Biochemist: The target is a response regulatory domain-containing protein from an unclassified Loktanella, possibly just one domain of it. Its sequence: MGHAGRNTRALIVEPDADLGRLWARHLEHLDIDVVLTATAPAAVTALEAGGFDVIVINLEQDNGSALAVADVASLRHPRANVVFVTSGRFFSDGSIFAFSGNARMMVQSTTPPDDLAQIVRHYGSGVSPADAVPQSPAKD

The starting binder is a nanobody, numbered sequentially along its chain: QVQLQESGGGLVQAGGSLRLSCAVSGITFSEAHLYWYRQAPGKQRELVAIISPAGSPTYADSAKGRFTISRDNTKNTVYLQMDNLKPEDTAVYYCNALSDNVLYWGQGTQVTVSS

Modelled complex:
């Protein structure tokens, strides 16, 4: 179900409201539509409504809720990519990729917002028509 | 303390039915998303079904048409009705509740489907 001419749509799951807003602003500067949620239940509700190209999930140690969101994403949005954000202590051995089939990337929570936004744009473009992505004209 | 108590597992012949139940205490059940997962020996866990607080279900492809998730908010209980069971449905089935940004796990109940 493609929507020609629509922006990439991202779901962000980030409990820190200030950090989540910061990420959202940087994504919006790249013409990405953002739904920002602070909790796993809110994120699952948003996923049930549908329409996401990329899902960004902040991992929290030992509660399991981020992985529950990722499982719902795999079920409701099987073509959407999931990007995890971590503080560096959680699943540092790469085991997170065994728990979620949509998982493509794990980044540190200290990643500069511009870098995070480029990562999200990259993974958000994987299922849309290629002409929806602005192209840099002079990189030869 | 949050408790999830599963019941209704057991041995059943192929083509038969089982109804799993999970009684939940210690959370606001009516606001929780409820999950059924399963895990067969040597395999990764698999999400089978989820039901939203509003009662809207979503099913994995392996469950569609055969399994029905439901909830009873007056009994704080989530159910999984499993019909037309097949040997490949043999697994430990886990009830989970997502509430207050925490995923709570049950202890699991064994379902064994014989040919």
């Amino acid at each position: 179900m493609g929507h020609a001419g629509r922006n990439t749509r991202a779901l962000i799951v980030e409990p820190d409201a200030d950090l989540g807003r910061l990420w959202a602003r940087h994504l919006e500067h790249l013409d990405i539509d953002v739904v920002l949620t602070a909790t796993a239940p809110a994120a699952v509700t948003a996923l049930e409504a549908g329409g996401f190209d990329v899902i960004v999930i902040n991992l929290e140690q030992d509660n399991g809720s981020a992985l529950a969101v990722a499982d719902v994403a795999s079920l409701r949005h099987p073509r959407a990519n999931v990007v995890f954000v971590t503080s560096g202590r959680f699943f540092s051995d790469g085991s997170i990729f065994a728990f979620s089939g949509n998982a493509r990337m794990m980044v540190q929570s200290t990643t500069p917002p511009d870098d995070l936004a480029q990562i999200v744009r990259h993974y958000g473009s994987g299922v849309s028509p290629a002409d929806a992505v602005p192209q840099s004209p002079a990189k030869d | 303390q949050v408790q999830l108590q599963e019941s209704g597992g057991g041995l059943v012949q192929a083509g038969g039915s089982l109804r799993l139940s999970c009684a939940v205490s210690g959370i606001t059940f009516s606001e929780a998303h409820l999950y059924w997962y399963r895990q067969a020996p040597g395999k990764q866990r698999e999400l089978v079904a989820i039901i939203s607080p509003a009662g809207s279900p979503t099913y994995a492809d392996s469950a569609k048409g055969r399994f029905t998730i439901s909830r009873d908010n007056t009994k704080n209980t989530v159910y999984l009705q499993m019909d037309n069971l097949k040997p490949e449905d043999t697994a430990v089935y886990y009830c989970n509740a997502l509430s207050d940004n925490v995923l709570y796990w049950g202890q699991g109940t064994q379902v064994t489907v014989s040919s």

Where does it sit?

Structural biologist: Across a helical face, including target Val44, Ala68, Val72 and Leu75, and the adjoining loops. All structures and effects on binding here are computed, not measured. Each design is compared with the template, the best so far.

Biochemist: First comes Y35V+T58E. Binder Tyr35 in CDR1 rests on target Ala68 and Val72, while Thr58 in CDR2 touches target Leu75 and hydrogen-bonds to Arg76. Is affinity lost?

Structural biologist: No, predicted affinity is about the same, and the template stays. Val35 has no lasting contact, but Glu58 forms a salt bridge with Arg76. A gain may offset a loss, or both may matter little.

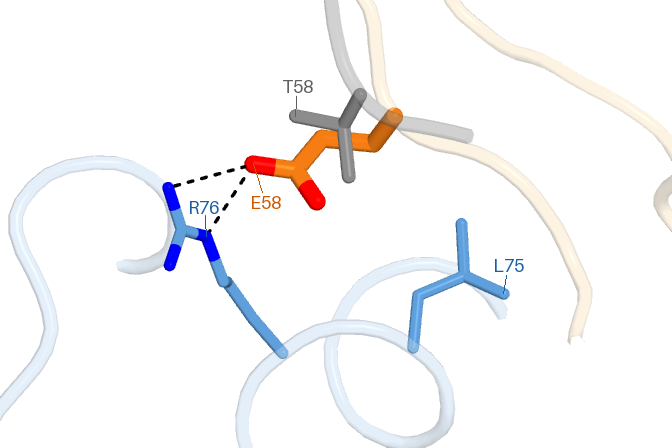
T58E beside target Leu75 and Arg76, with the old side chain gray, the new one orange and target residues blue. The close-ups each come from a single predicted structure, whose polar contacts are dashed; the text goes by what most predictions agree on, which may be fewer bonds.

Biochemist: In CDR1, His33 touches target Val44 and hydrogen-bonds to target Glu48. Is H33F+T58E a gain in affinity?

Structural biologist: No, predicted affinity falls sharply, and no reliable pose emerges. Phenylalanine cannot make that hydrogen bond, and Glu58 was tolerated before, so I suspect Phe33, though it isn't tested alone.

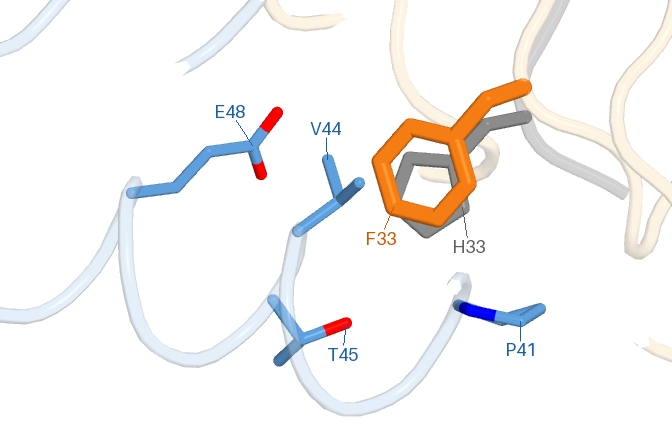
H33F with target Pro41, Val44, Thr45 and Glu48.

Biochemist: Val102 in CDR3 only grazes target Asn63 and Ser65. How's binding affected by V102D?

Structural biologist: Hardly at all, in the prediction. Asp102 finds no steady partner, though framework Gln44 now leans on target Ala98. Valine probably had little to lose, and the change isn't kept.

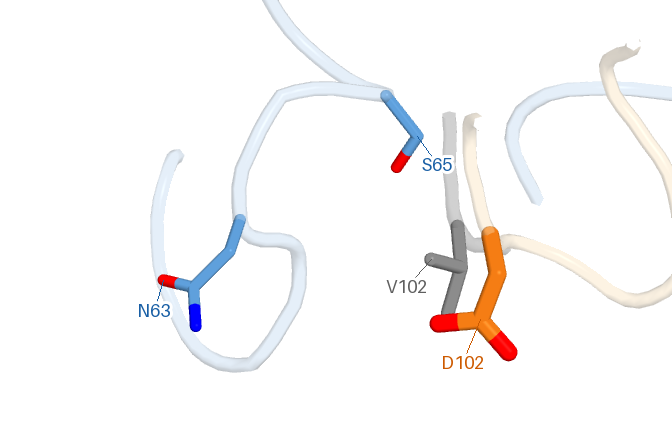
V102D near target Asn63 and Ser65.

Biochemist: Tyr35 covers target Ala68 and Val72, and Leu103 in CDR3 lies against target Gly64 and Ala68. Is Y35D+L103I favourable?

Structural biologist: No, it is predicted to be strongly unfavourable, with no dependable placement. A carboxylate facing nonpolar residues could be costly, as could isoleucine's branch near the backbone. I can't separate the two.

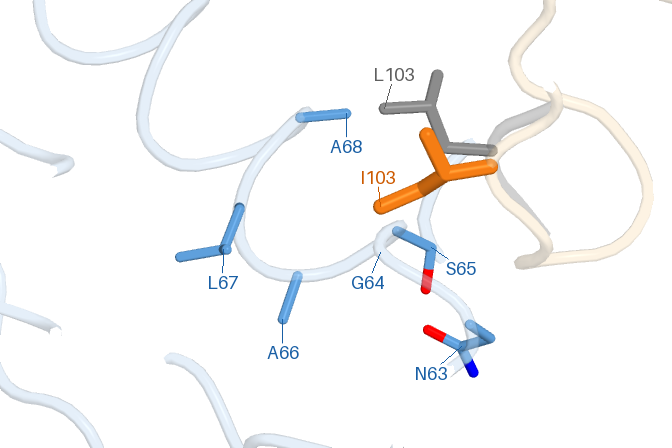
L103I, overlaid on the template's pose, with target Asn63 through Ala68.

Biochemist: Asp100 in CDR3 has no steady target contact. Does D100E lose affinity?

Structural biologist: No, modelled affinity is preserved. Glu100 just brushes target Pro41, so the same charge on a longer side chain seems to add little. The template stands.

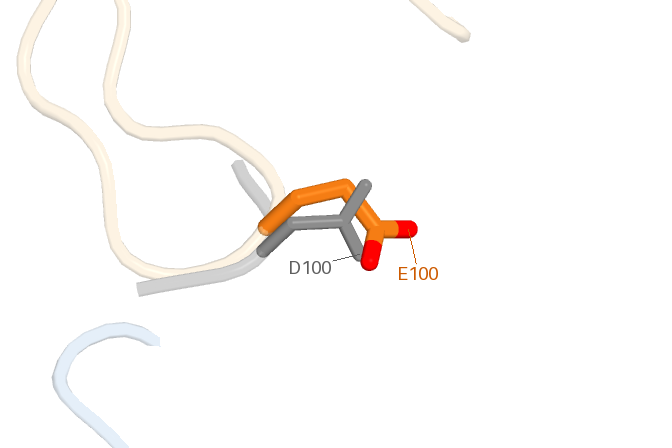
D100E, with no target residue near enough to be drawn.

Biochemist: Ser52 in CDR2 lightly touches target Glu48, and Leu103 sits on target Gly64 and Ala68. Does S52E+L103Q gain affinity?

Structural biologist: No, expected affinity drops steeply, and the pose becomes uncertain. Glu52 might repel Glu48, while Gln103 would put a polar amide where leucine made nonpolar contact. Either could be responsible.

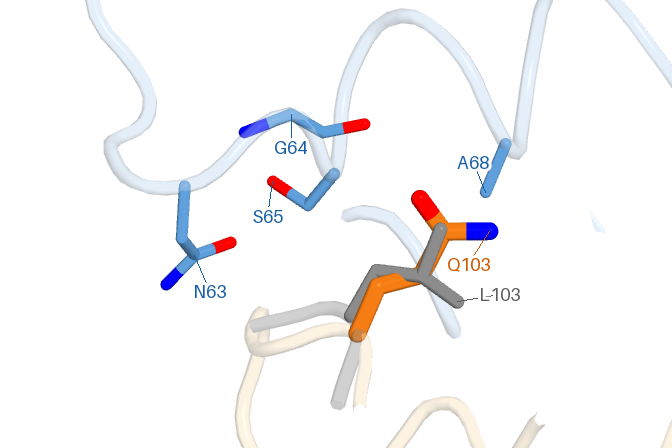
L103Q with target Asn63, Gly64, Ser65 and Ala68.

Biochemist: Ile50 in CDR2 skims target Val44 and Val72, as Val102 does target Asn63 and Ser65. How's binding affected by I50L+V102T?

Structural biologist: Positively, by prediction, and this becomes the template. Leu50 settles against Val72, and Thr102 against Asn63. Binder Asn101 gives up target Thr39 and Ala40 for hydrogen bonds to the backbones of target Gln61 and Asn63. Closer packing may explain the gain, but neither change can be credited alone.

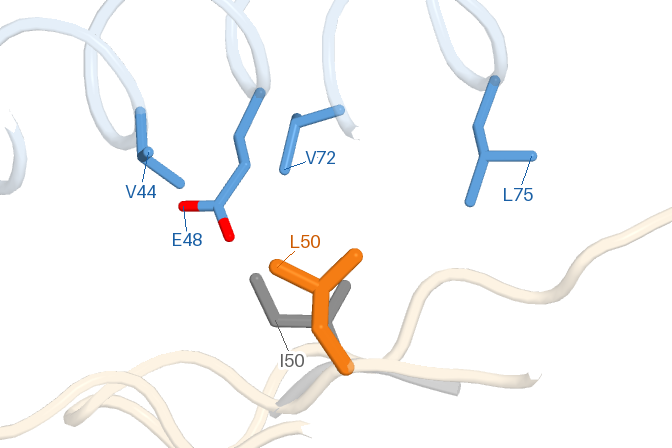
I50L among target Val44, Glu48, Val72 and Leu75.

Biochemist: In CDR3, Leu98 contacts target Ala40, Pro41 and Ser65, and Asn101 hydrogen-bonds to target Gln61, Asn63 and Ser65. Is L98T+N101A favourable?

Structural biologist: No, it is computed to be much worse, with no credible pose. Threonine offers less nonpolar surface, and alanine lacks the side chain that reached Gln61. Trimming both may leave the loop poorly anchored.

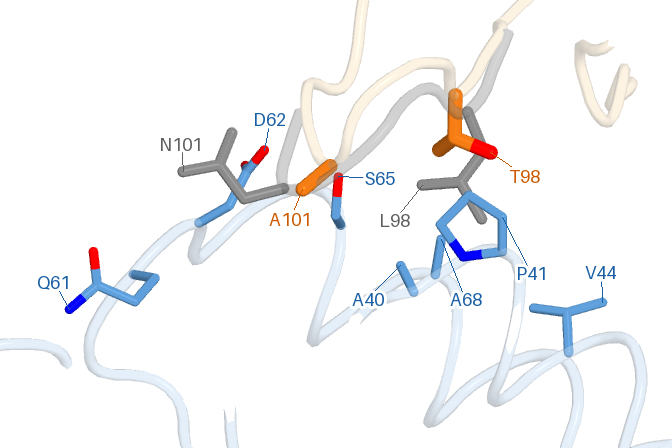
L98T+N101A with target Ala40, Pro41, Gln61 and Ser65.

Biochemist: In this template, His33 rests on target Pro41 and Val44. Does H33W lose affinity?

Structural biologist: Yes, a great deal of predicted affinity is lost. The binder adopts a different pose, with Trp33 on target Ser65 and Ala68. The larger ring probably doesn't fit histidine's place.

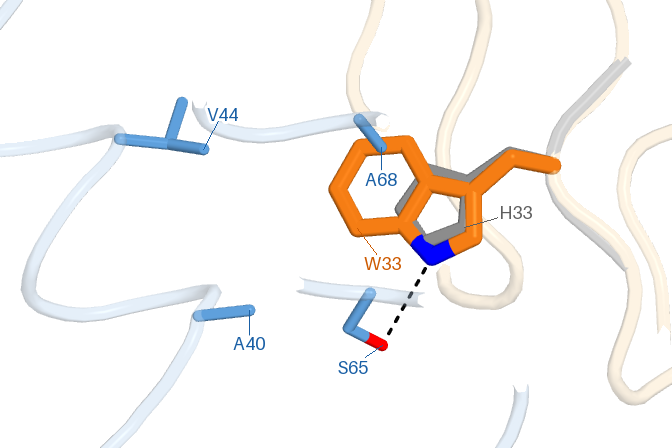
H33W with target Ala40, Val44, Ser65 and Ala68, the template overlaid on the new pose.

Biochemist: Thr58 meets target Leu75 and Arg76. Leu103 touches target Gly64 and Ala68, and now shares a backbone hydrogen bond with target Asn63. Is T58H+L103I a gain?

Structural biologist: No, modelled affinity is greatly reduced. His58 keeps a hydrogen bond to Arg76 but trades Leu75 for target Glu48. Ile103 touches Gly64 and Ser65, losing Ala68 and the backbone bond. Binder Tyr35 also leaves Ala68, Leu98 leaves Ser65, and Asn101 swings from Gln61 back to Thr39 and Ala40. Both designs with Ile103 fare badly, which casts suspicion on it without isolating it.

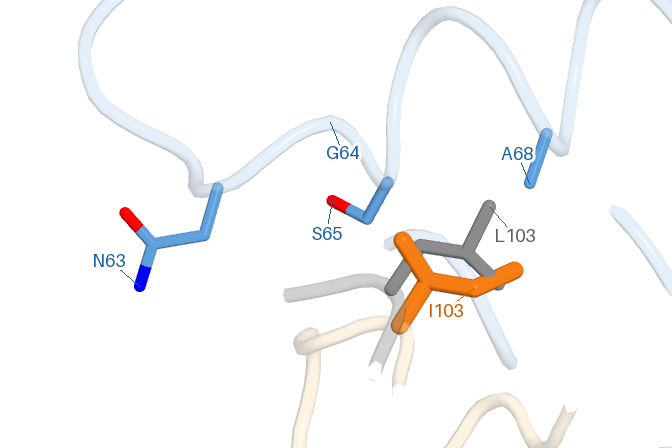
L103I against target Asn63, Gly64, Ser65 and Ala68.

Biochemist: Asn101 bonds to the backbone of target Gln61, and through its own backbone to target Asn63 and Ser65. How's binding affected by N101Y?

Structural biologist: Predicted binding improves, making this the new template. Tyr101 gives up Gln61, keeps both of its backbone bonds and lays its ring against target Pro15 and Thr39. Binder Asp100 now touches Thr39 too. The added packing apparently outweighs the lost hydrogen bond.

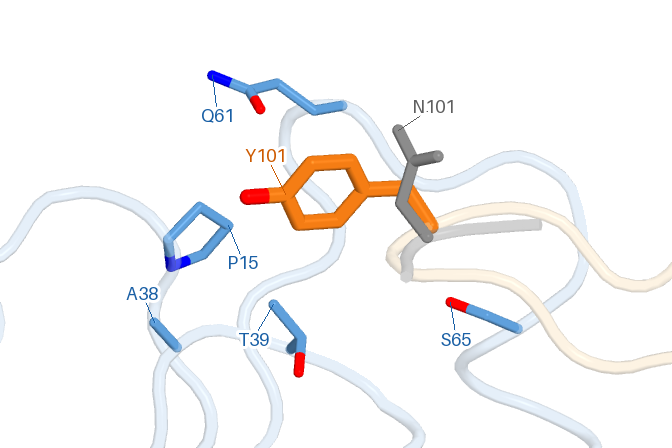
N101Y with target Pro15, Ala38, Thr39, Gln61 and Ser65.

Biochemist: Asp100 also has a backbone hydrogen bond with target Ala40, and Thr102 lies on target Asn63. Is D100L+T102L favourable?

Structural biologist: No, the prediction is very unfavourable and gives no trustworthy pose. Two leucines may crowd these polar surroundings or reshape the loop, but I can't say which one matters.

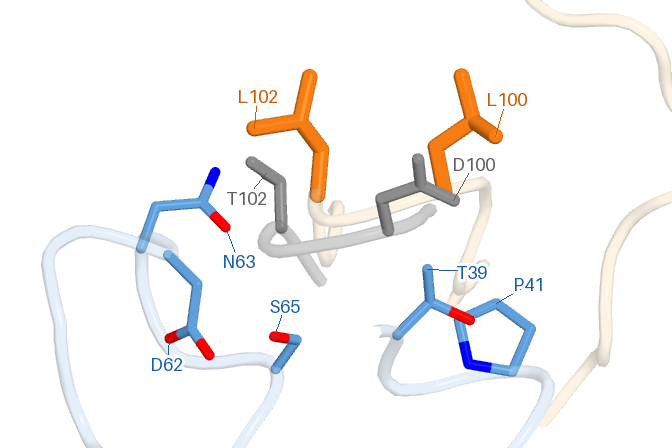
D100L+T102L with target Thr39, Pro41, Asp62, Asn63 and Ser65.

Biochemist: Ser52 still only just reaches target Glu48. Does S52K lose affinity?

Structural biologist: Yes, predicted affinity falls heavily, and the binder can't be placed reliably. Lysine might have paired with Glu48, so simple charge matching doesn't explain it. Since the design with Glu52 also fared badly, room may be limited here.

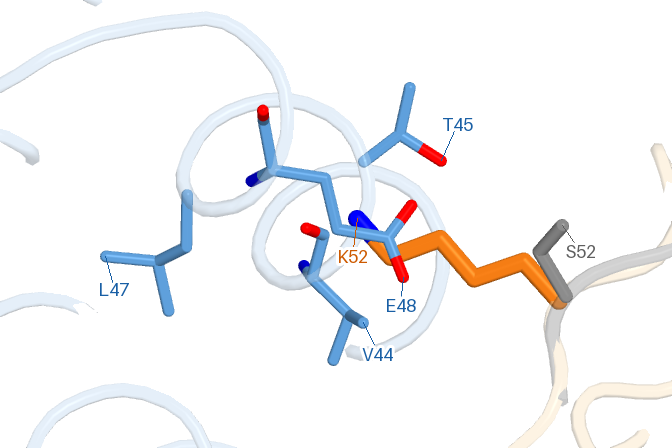
S52K, overlaid on the template's pose, with target Val44, Thr45, Leu47 and Glu48.

Biochemist: Tyr35 remains against target Ala68 and Val72. Is Y35R a gain-of-affinity substitution?

Structural biologist: No, it is expected to weaken binding greatly, and no convincing pose remains. Valine was tolerated in one pairing, whereas both designs with a charge here suffer. I infer that this nonpolar patch resists charge more than it requires a ring.

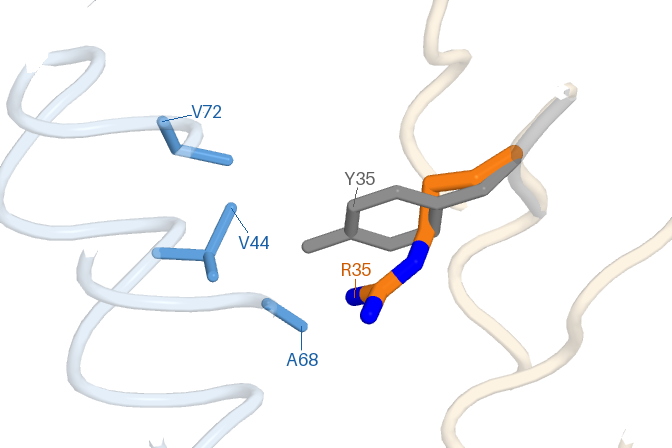
Y35R, overlaid on the template's pose, with target Val44, Ala68 and Val72.

Biochemist: His33 sits on target Pro41 and Val44, and Leu103 holds target Asn63, Gly64 and Ala68. How's binding affected by H33I+L103T?

Structural biologist: Very negatively, in the model, leaving the pose unresolved. Both new side chains branch next to the backbone and may fit poorly, but their shares of the loss are unknown.

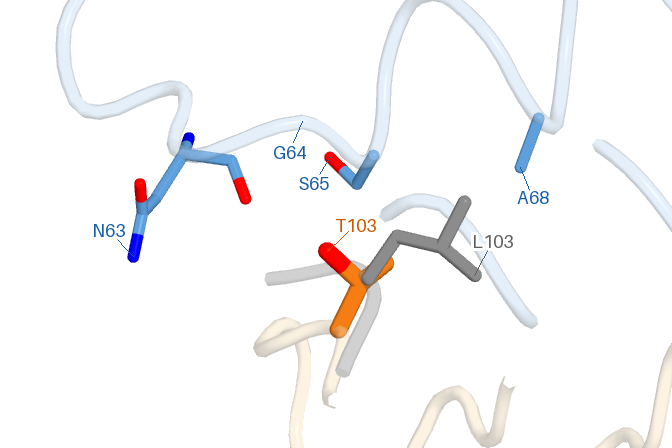
L103T, overlaid on the template's pose, with target Asn63, Gly64, Ser65 and Ala68.

Biochemist: Given Leu103's packing and its backbone bond to target Asn63, is L103P favourable?

Structural biologist: No, it is predicted to be highly unfavourable, without a dependable pose. Proline has no backbone NH and constrains the loop. It also loses leucine's shape, which may be the common problem among replacements here.

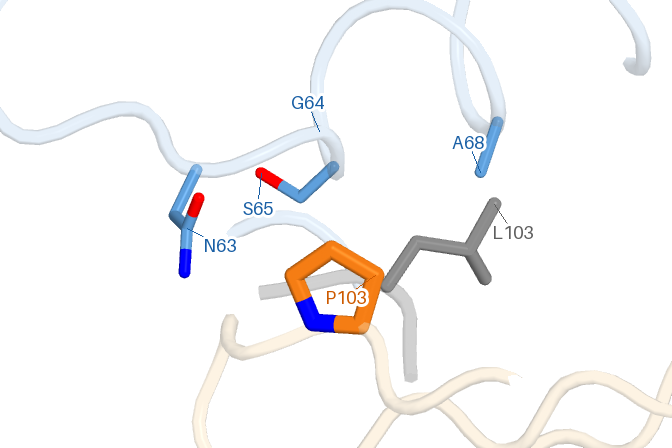
L103P, overlaid on the template's pose, with target Asn63, Gly64, Ser65 and Ala68.

Biochemist: Which design is best overall?

Structural biologist: The one carrying I50L+N101Y+V102T. It is predicted to bind far better than the start, though confidence in its interface is only moderate. Its sequence: QVQLQESGGGLVQAGGSLRLSCAVSGITFSEAHLYWYRQAPGKQRELVALISPAGSPTYADSAKGRFTISRDNTKNTVYLQMDNLKPEDTAVYYCNALSDYTLYWGQGTQVTVSS

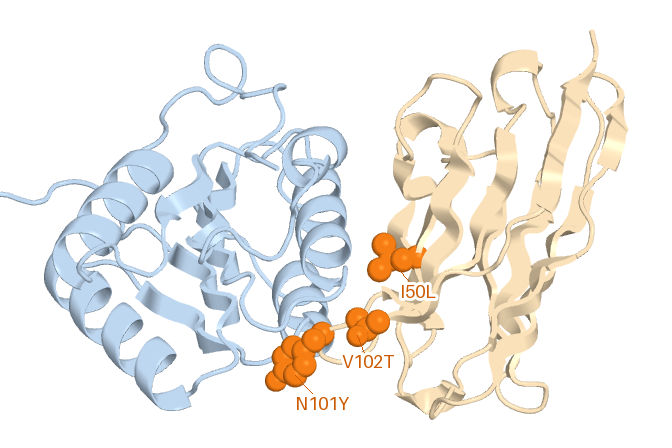
The whole final complex, target pale blue and binder pale orange, with side chains that differ from the start as orange spheres.

Biochemist: So what does this target want from a binder?

Structural biologist: The predictions favour uncharged packing across its helical face: binder His33 on target Pro41 and Val44, Tyr35 on Ala68 and Val72, and Leu50 on Val72. Framework Tyr37 and Leu47, never varied, meet target Asp71, with Leu47 also on Leu75. Position 58 offers target Arg76 a polar partner, threonine or possibly glutamate.

In CDR3, they favour Leu98 against target Ala40 and Pro41, an aromatic Tyr101 on Pro15 and Thr39, and Leu103 on Gly64 and Ala68. Compact, polar Asp100 and Thr102 flank the tyrosine, and the loop's backbone hydrogen-bonds to target Ala40, Asn63 and Ser65.

They argue against charge at binder position 35, long side chains at 52, trimming 98 and 101 together, and paired leucines at 100 and 102. Every design replacing His33 or Leu103 is predicted to bind far worse, though only tryptophan at 33 and proline at 103 are tested alone, so both residues are best kept.